# Mutating a minibinder against SixA

The target is phosphohistidine phosphatase SixA from Mergibacter septicus.

Target sequence: MKIIIMRHGKAVTFSHKDAARTLSEEGIQQAKNQAIYLQQQGIIPHYILVSPYTRTQQTVEYLTQTADFQPSPIIEITADLTPYGDPQVLVDYLYALSTKGIQTILLISHLPLVEYLASSLGVNNYIGFSTATLAILDWNGDPNESAKLIEVKHAN

Starting binder sequence: MLSREEFLELLKELADRVAEADRNGDADLADFRDDFEELYENLSHPETQKYMSDFQRDHFLYFAELFIEGDGSVDIEDLLERLGFLIHVFENYQ

Here is the predicted structure of the unmutated complex.
């Protein structure tokens, strides 16, 4: 299983509530850059898990509008990918998806959860997740075995 | 030893200062190192550890160490999101 952990693109700093902060123009371009990168690498997510916050929703929108992923990915919105999610719940869900034959999964989330998830998958190195940074992991789907960090791709 | 309410006020004041610096477009992240040393000291105190899991606390302290040491990969939205997490944790503790 290929697991791609991605932080949302850069957001505006002001909104009436944090969950409603939208992507800045830079954040939109970051999402487009990462879409182009994934497409150039031939990486096609079949499944996308995304946080319900506006900035993560917009990140997936620009990603999928820019990259022509075929077949179209299944996109699932989950509160488990908010900043406050439990990374072990996500690891358990990734295992379940692995047993269903899902081979490439993109997760779009926030700090600090993107770091917690990578750590819970057994990645011991600090990944410095800047906005729209993606980390590509290879995991055999065994909850008792660590994923391997393959690549970190920054959007800027 | 700061109470939950005192520490929460400290966090909110710091987050407001960081956000204002970002809006003004003249933020020097080094200006916030001393503030993060204060956060590190408070979160290392046994009383504040009852509000966070060991996992959450250790990851924040690791980030704070990198920021205090001058790791150049940290930007201002990193500070804002991590402060927002702490504020949420301390607001919702029962």
């Amino acid at each position: 299983m290929k697991i791609i952990i991605m932080r949302h693109g850069k957001a505006v700093t002001f909104s009436h509530k944090d969950a409603a902060r939208t992507l800045s123009e830079e954040g939109i371009q970051q999402a487009k850059n990462q879409a182009i990168y994934l497409q150039q690498q031939g990486i096609i997510p079949h499944y996308i898990l995304v946080s319900p916050y506006t900035r993560t929703q917009q990140t997936v929108e620009y990603l999928t509008q820019t990259a022509d992923f075929q077949p179209s990915p299944i996109i699932e919105i989950t509160a488990d990918l908010t900043p406050y999610g439990d990374p072990q719940v996500l690891v358990d869900y990734l295992y379940a998806l692995s047993t269903k034959g899902i081979q490439t999964i993109l997760l779009i989330s926030h700090l600090p959860l993107v770091e917690y998830l990578a750590s819970s998958l057994g990645v011991n190195n600090y990944i410095g997740f800047s906005t729209a940074t993606l980390a590509i992991l290879d995991w055999n789907g065994d909850p008792n075995e660590s994923a391997k960090l393959i690549e970190v791709k920054h959007a800027n | 030893m700061l109470s939950r309410e005192e520490f929460l006020e400290l966090l909110k004041e710091l987050a407001d200062r960081v956000a204002e610096a970002d809006r003004n477009g003249d933020a020097d992240l080094a200006d916030f190192r001393d503030d993060f040393e204060e956060l590190y000291e408070n979160l290392s105190h046994p009383e504040t550890q009852k509000y966070m899991s060991d996992f959450q606390r250790d990851h924040f302290l690791y980030f704070a160490e990198l920021f205090i040491e001058g790791d150049g990969s940290v930007d201002i939205e990193d500070l804002l999101e991590r402060l927002g997490f702490l504020i949420h944790v301390f607001e919702n503790y029962q």

All structures and binding effects here are computed, not measured.

## The binder's contact helices

Should I expect H59F, D78W and F85Y together to change binding? Yes, the prediction is far worse. In the starting binder, H59 rests on target Y116, F85 lies against target Y84 and P112, and D78 forms a salt bridge with target R7. The mutant cannot be placed reliably. Trading that acid for bulky tryptophan may be costly, but the mutations' effects cannot be separated.

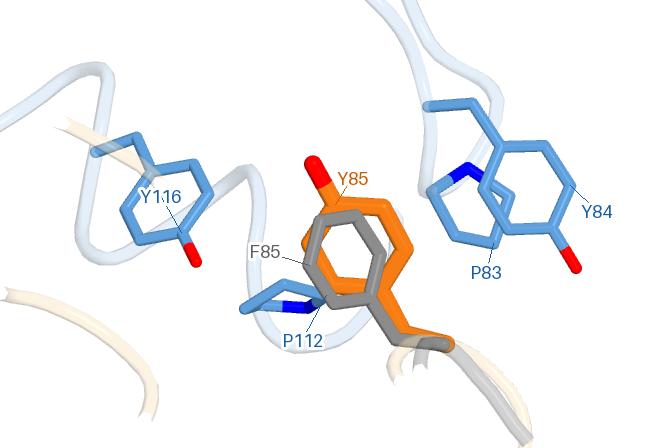
F85Y overlaid on the earlier pose, with the old side chain gray, the new one orange, and target P83, Y84, P112 and Y116 blue. Each close-up shows one of several predicted models, with close polar atoms joined by dashes; the text follows the consensus of the predictions, so the two can differ.

Is the mutant with Q56L, L66V and S73T worth pursuing? No, it is predicted to bind far worse. Binder Q56 and L66, on helix 4, meet target Y116 and Y126 respectively, while loop residue S73 grazes target S130. A shorter valine might not reach the tyrosine, though there is no dependable pose to check.

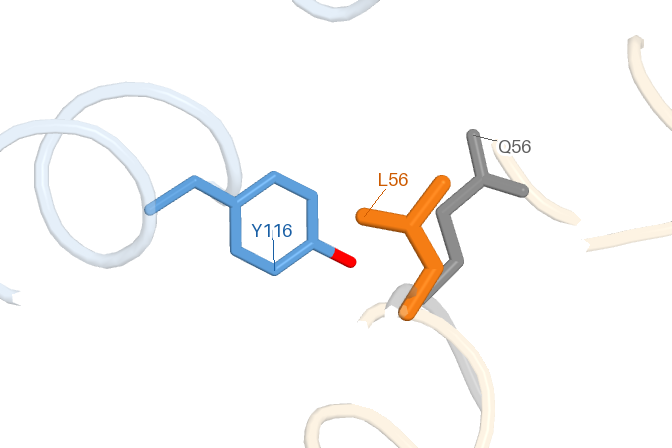
Q56L overlaid on the earlier pose, beside target Y116.

Would you keep E81H or drop it? Drop it; predicted binding suffers greatly. Binder E81, on helix 5, forms salt bridges with target R7 and R55 and hydrogen bonds with target H8 and the L111 backbone. The mutant finds no convincing placement, suggesting that a mostly neutral histidine cannot replace an acid in this basic pocket.

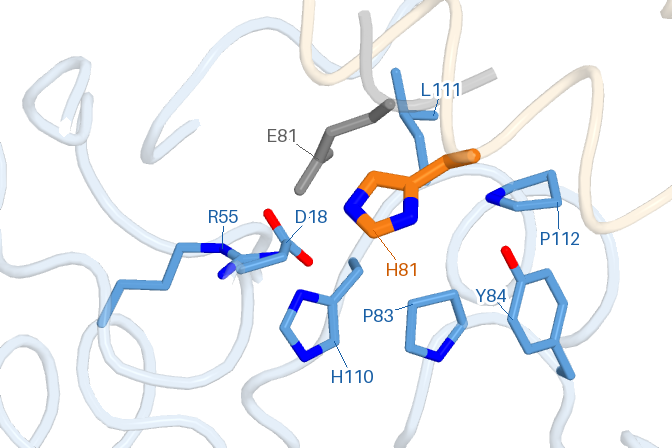
E81H among target residues including R55, H110 and L111.

How does a mutant with F55A, S73E and E81M compare with the working design, still the starting binder? Its predicted affinity falls far short. Alanine removes the ring lying against target Y116 and S119, methionine removes the charge facing target R7 and R55, and the binder's loop gains an acid. The pose is uncertain, but the result fits a need for binder E81.

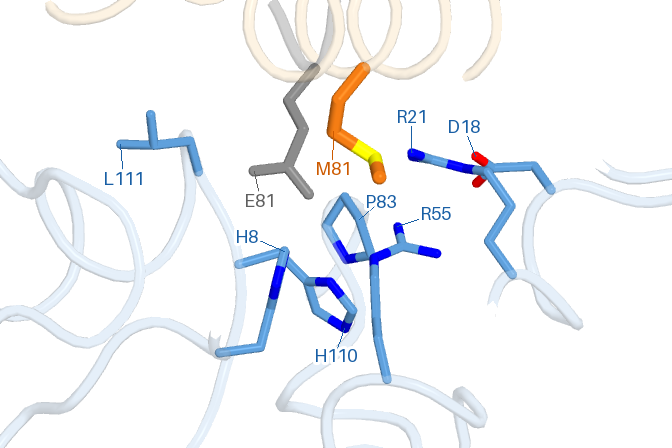
E81M among target residues including H8, R21, R55 and L111.

## Helix 1 and the central interface

Which way does affinity move with V18L? Upward, in the prediction. Neither valine nor leucine at this helix 1 position keeps a lasting contact with the target, so contacts do not explain the gain. Leucine may improve the binder's internal packing. V18L joins the working design.

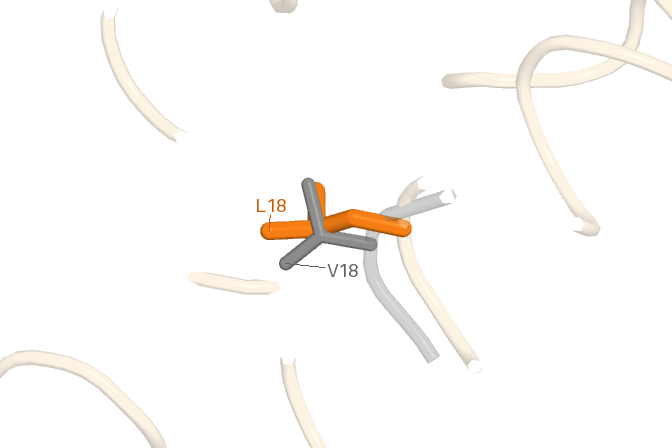
V18L, with no target residue near enough to draw.

Do L66N, R82H and F85L together improve, impair or maintain binding? They are expected to impair it severely. Binder R82 pairs with target E115, hydrogen bonds to target Y126 and leans on target L111. Binder L66 also meets target Y126, and F85 covers target Y84, P112 and Y116. No trustworthy pose emerges; lost charge pairing and reduced nonpolar surface could both contribute.

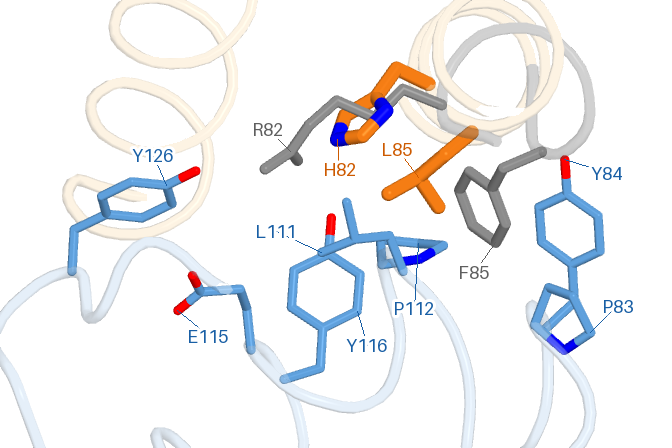
F85L and R82H near target Y84, P112, E115 and Y126.

Should I expect R23K to leave binding intact or change it? It leaves predicted binding about the same. Binder R23, on helix 1, rests against target F14, whereas lysine makes no persistent contact. That interaction seems to matter little, and the working design retains arginine.

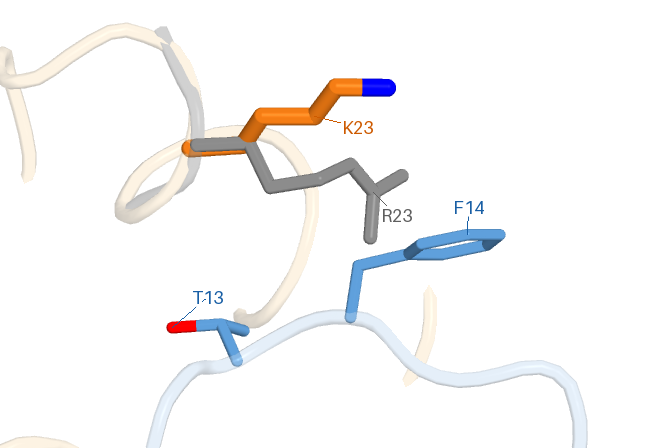
R23K beside target T13 and F14.

Is the mutant with R82Y and G84L worth pursuing? Yes, it is predicted to bind far better. On helix 5, binder Y82 gives up arginine's polar bonds to target E115 and Y126 and lies against target L111 and P112. Binder L84 reaches target F14 and D18, where glycine only brushed target Y84.

Elsewhere, binder H59 gains contact with target E115 and Y126, and binder E77 pairs with target K10. Binder D22 loses its hydrogen bond to target T13, and binder E81 its salt bridge to target R55. Added nonpolar packing plausibly outweighs these losses, though neither mutation can be credited alone. Both enter the working design.

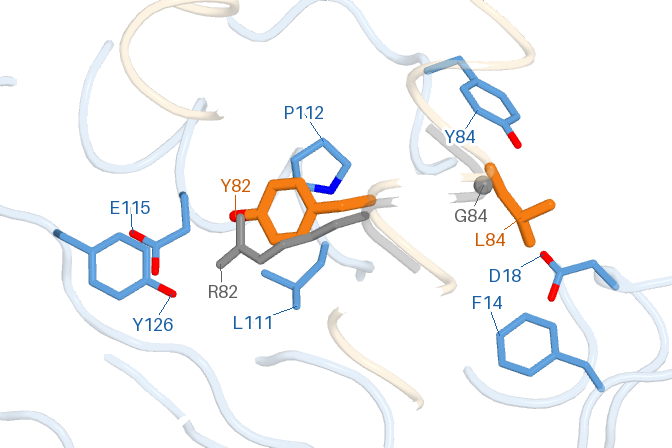
R82Y and G84L with target F14, D18, L111, P112 and their neighbors.

## Around target P112, Y116 and Y126

Would you keep a mutant with F55W, L66F and D78F? Drop it; modelled binding suffers badly. The original binder residues already touch the target: F55 at Y116 and S119, L66 at Y126, and D78 at R7 and L111. With no reliable pose, crowding and the loss of the salt bridge to target R7 are only possible explanations.

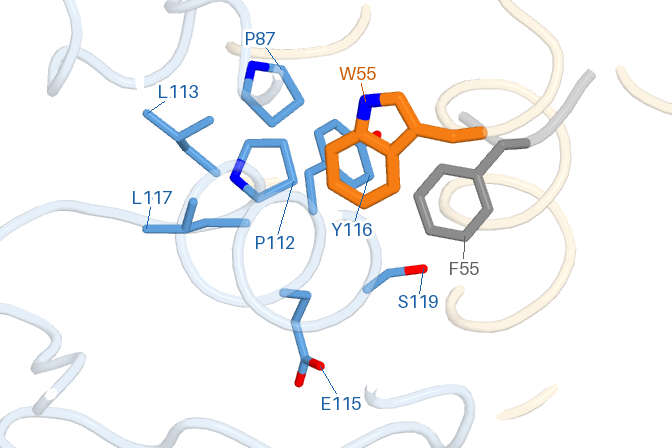
F55W overlaid on the earlier pose, near target E115, Y116 and S119.

How does H59F alone compare with the working design? It falls far short in predicted affinity. Binder H59 contacts target E115, Y116 and Y126. Phenylalanine exchanges target Y116 for P112 and adds a backbone hydrogen bond to target Y126. Despite some gains elsewhere, binder L66 leaves target Y126, binder D78 leaves target L111, and binder E81 loses its hydrogen bond to that leucine's backbone. The larger, nonpolar ring may shift how both helices sit.

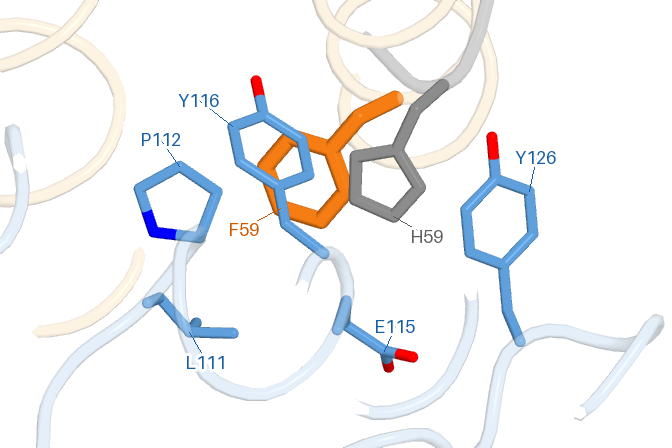
H59F among target L111, P112, E115, Y116 and Y126.

Which way does affinity move with D22G, Y82F and H88M? Sharply downward, as computed. Binder D22 meets target T13, Y82 meets target L111 and P112, and H88 meets target Y84. The mutant's placement is unresolved. Glycine may loosen helix 1, or the missing hydroxyl or histidine ring may matter.

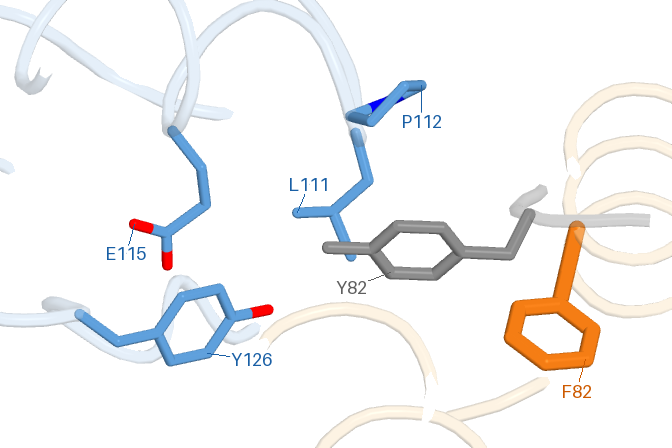
Y82F beside target L111, P112, E115 and Y126.

Do F55Y and F85A improve, impair or maintain binding? They are predicted to impair it. Binder Y55 keeps target Y116 but loses S119, while binder A85 keeps target P112 but loses Y84 and Y116. Binder E81 regains target R55, yet its backbone hydrogen bond to target L111 disappears, as do some contacts of binder H59 and Y82. Removing the ring at binder position 85 plausibly leaves a gap, although this pair cannot prove it.

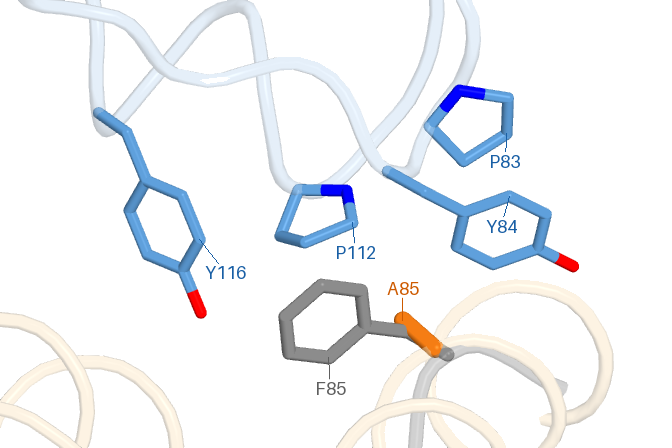
F85A facing target P83, Y84, P112 and Y116.

Should I expect F63D, D75W and Y82W to change binding? Yes, the prediction is much worse. Binder F63 and D75 only skim target Y126 and K10 respectively, while binder Y82 sits against target L111 and P112. Tryptophan may be too large there, or aspartate may destabilize helix 4; without a credible pose, the cause stays open.

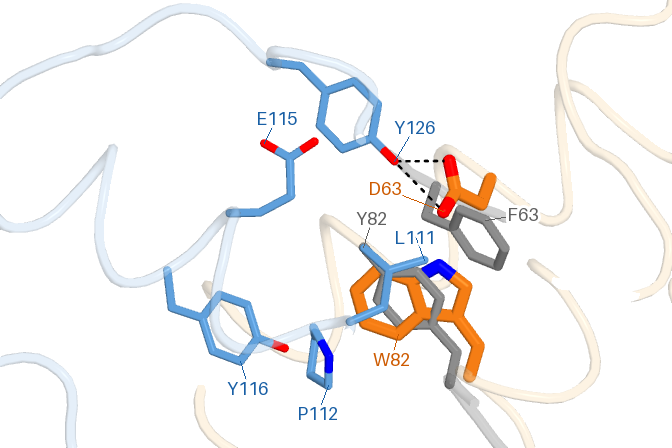
Y82W and F63D near target L111, P112, Y116 and Y126.

## The edges of the interface

Is the mutant with R23E and L84H worth pursuing? No, it is predicted to bind worse. Binder position 23 grazes target T13 and F14 either way. Binder L84 lies against target F14 and D18, but histidine only brushes target D18 and Y84. Binder L80 also loses target F14 and binder E77 loses target K10, although binder E81 regains target R55. Poorer nonpolar cover of target F14 is a reasonable explanation.

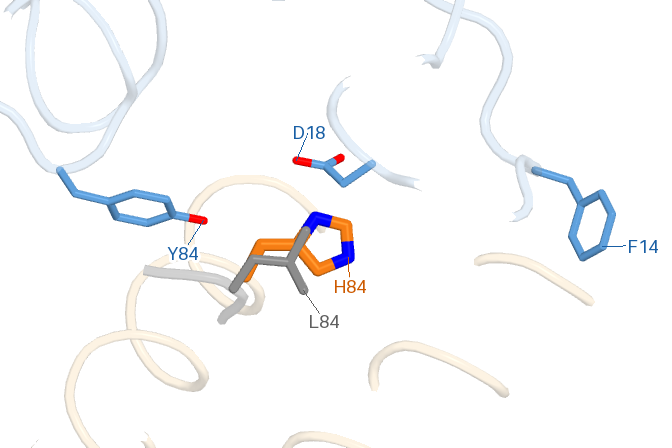
L84H beside target F14, D18 and Y84.

Would you keep a mutant with D26T, F55Y and D75E? Keep it; predicted binding improves. Binder Y55 meets target Y116 and S119, just as phenylalanine did. In the binder's loops, position 26 still has no stable target contact and position 75 still skims target K10. Binder E77 loses its salt bridge to that lysine, so the contacts do not account for the gain. All three mutations are carried forward.

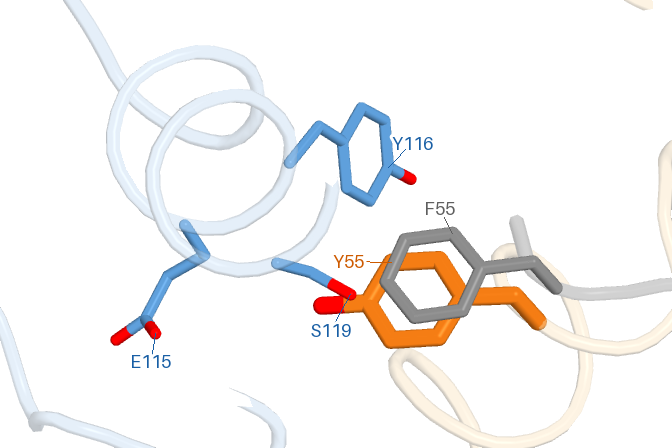
F55Y beside target E115, Y116 and S119.

## The whole interface

The best design carries V18L, D26T, F55Y, D75E, R82Y and G84L. It is predicted to bind far better than the start, with a confidently modelled interface.

Final binder sequence: MLSREEFLELLKELADRLAEADRNGTADLADFRDDFEELYENLSHPETQKYMSDYQRDHFLYFAELFIEGDGSVEIEDLLEYLLFLIHVFENYQ

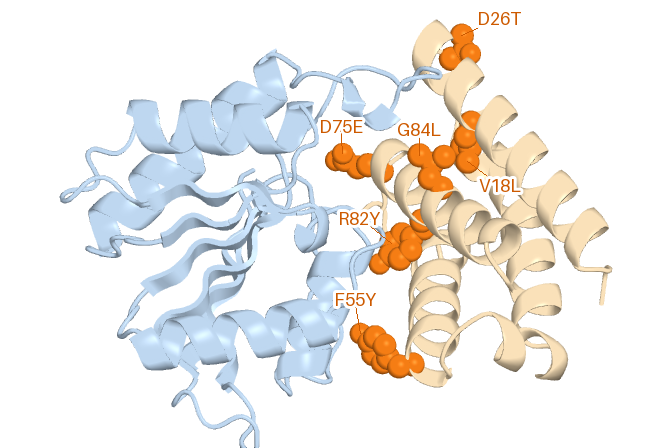
The final complex, with the target pale blue, the binder pale orange and the mutated side chains as orange spheres.

The predictions favor acids on binder helix 5 facing the target's basic pocket: E77 toward target R21, and D78 and E81 toward target R7. Further along, they favor ring-bearing and nonpolar side chains: Y82 against target L111 and P112, L84 against target F14, and F85 and H88 against target Y84. On helix 4, an aromatic residue at 55, together with Q56, H59, Y62 and L66, covers target Y116 and Y126.

The clearest changes to avoid are E81H and H59F, each predicted to be very damaging alone. Combined mutants also argue, less directly, against bulky aromatics at binder position 78, histidine at 84 and small side chains at 85.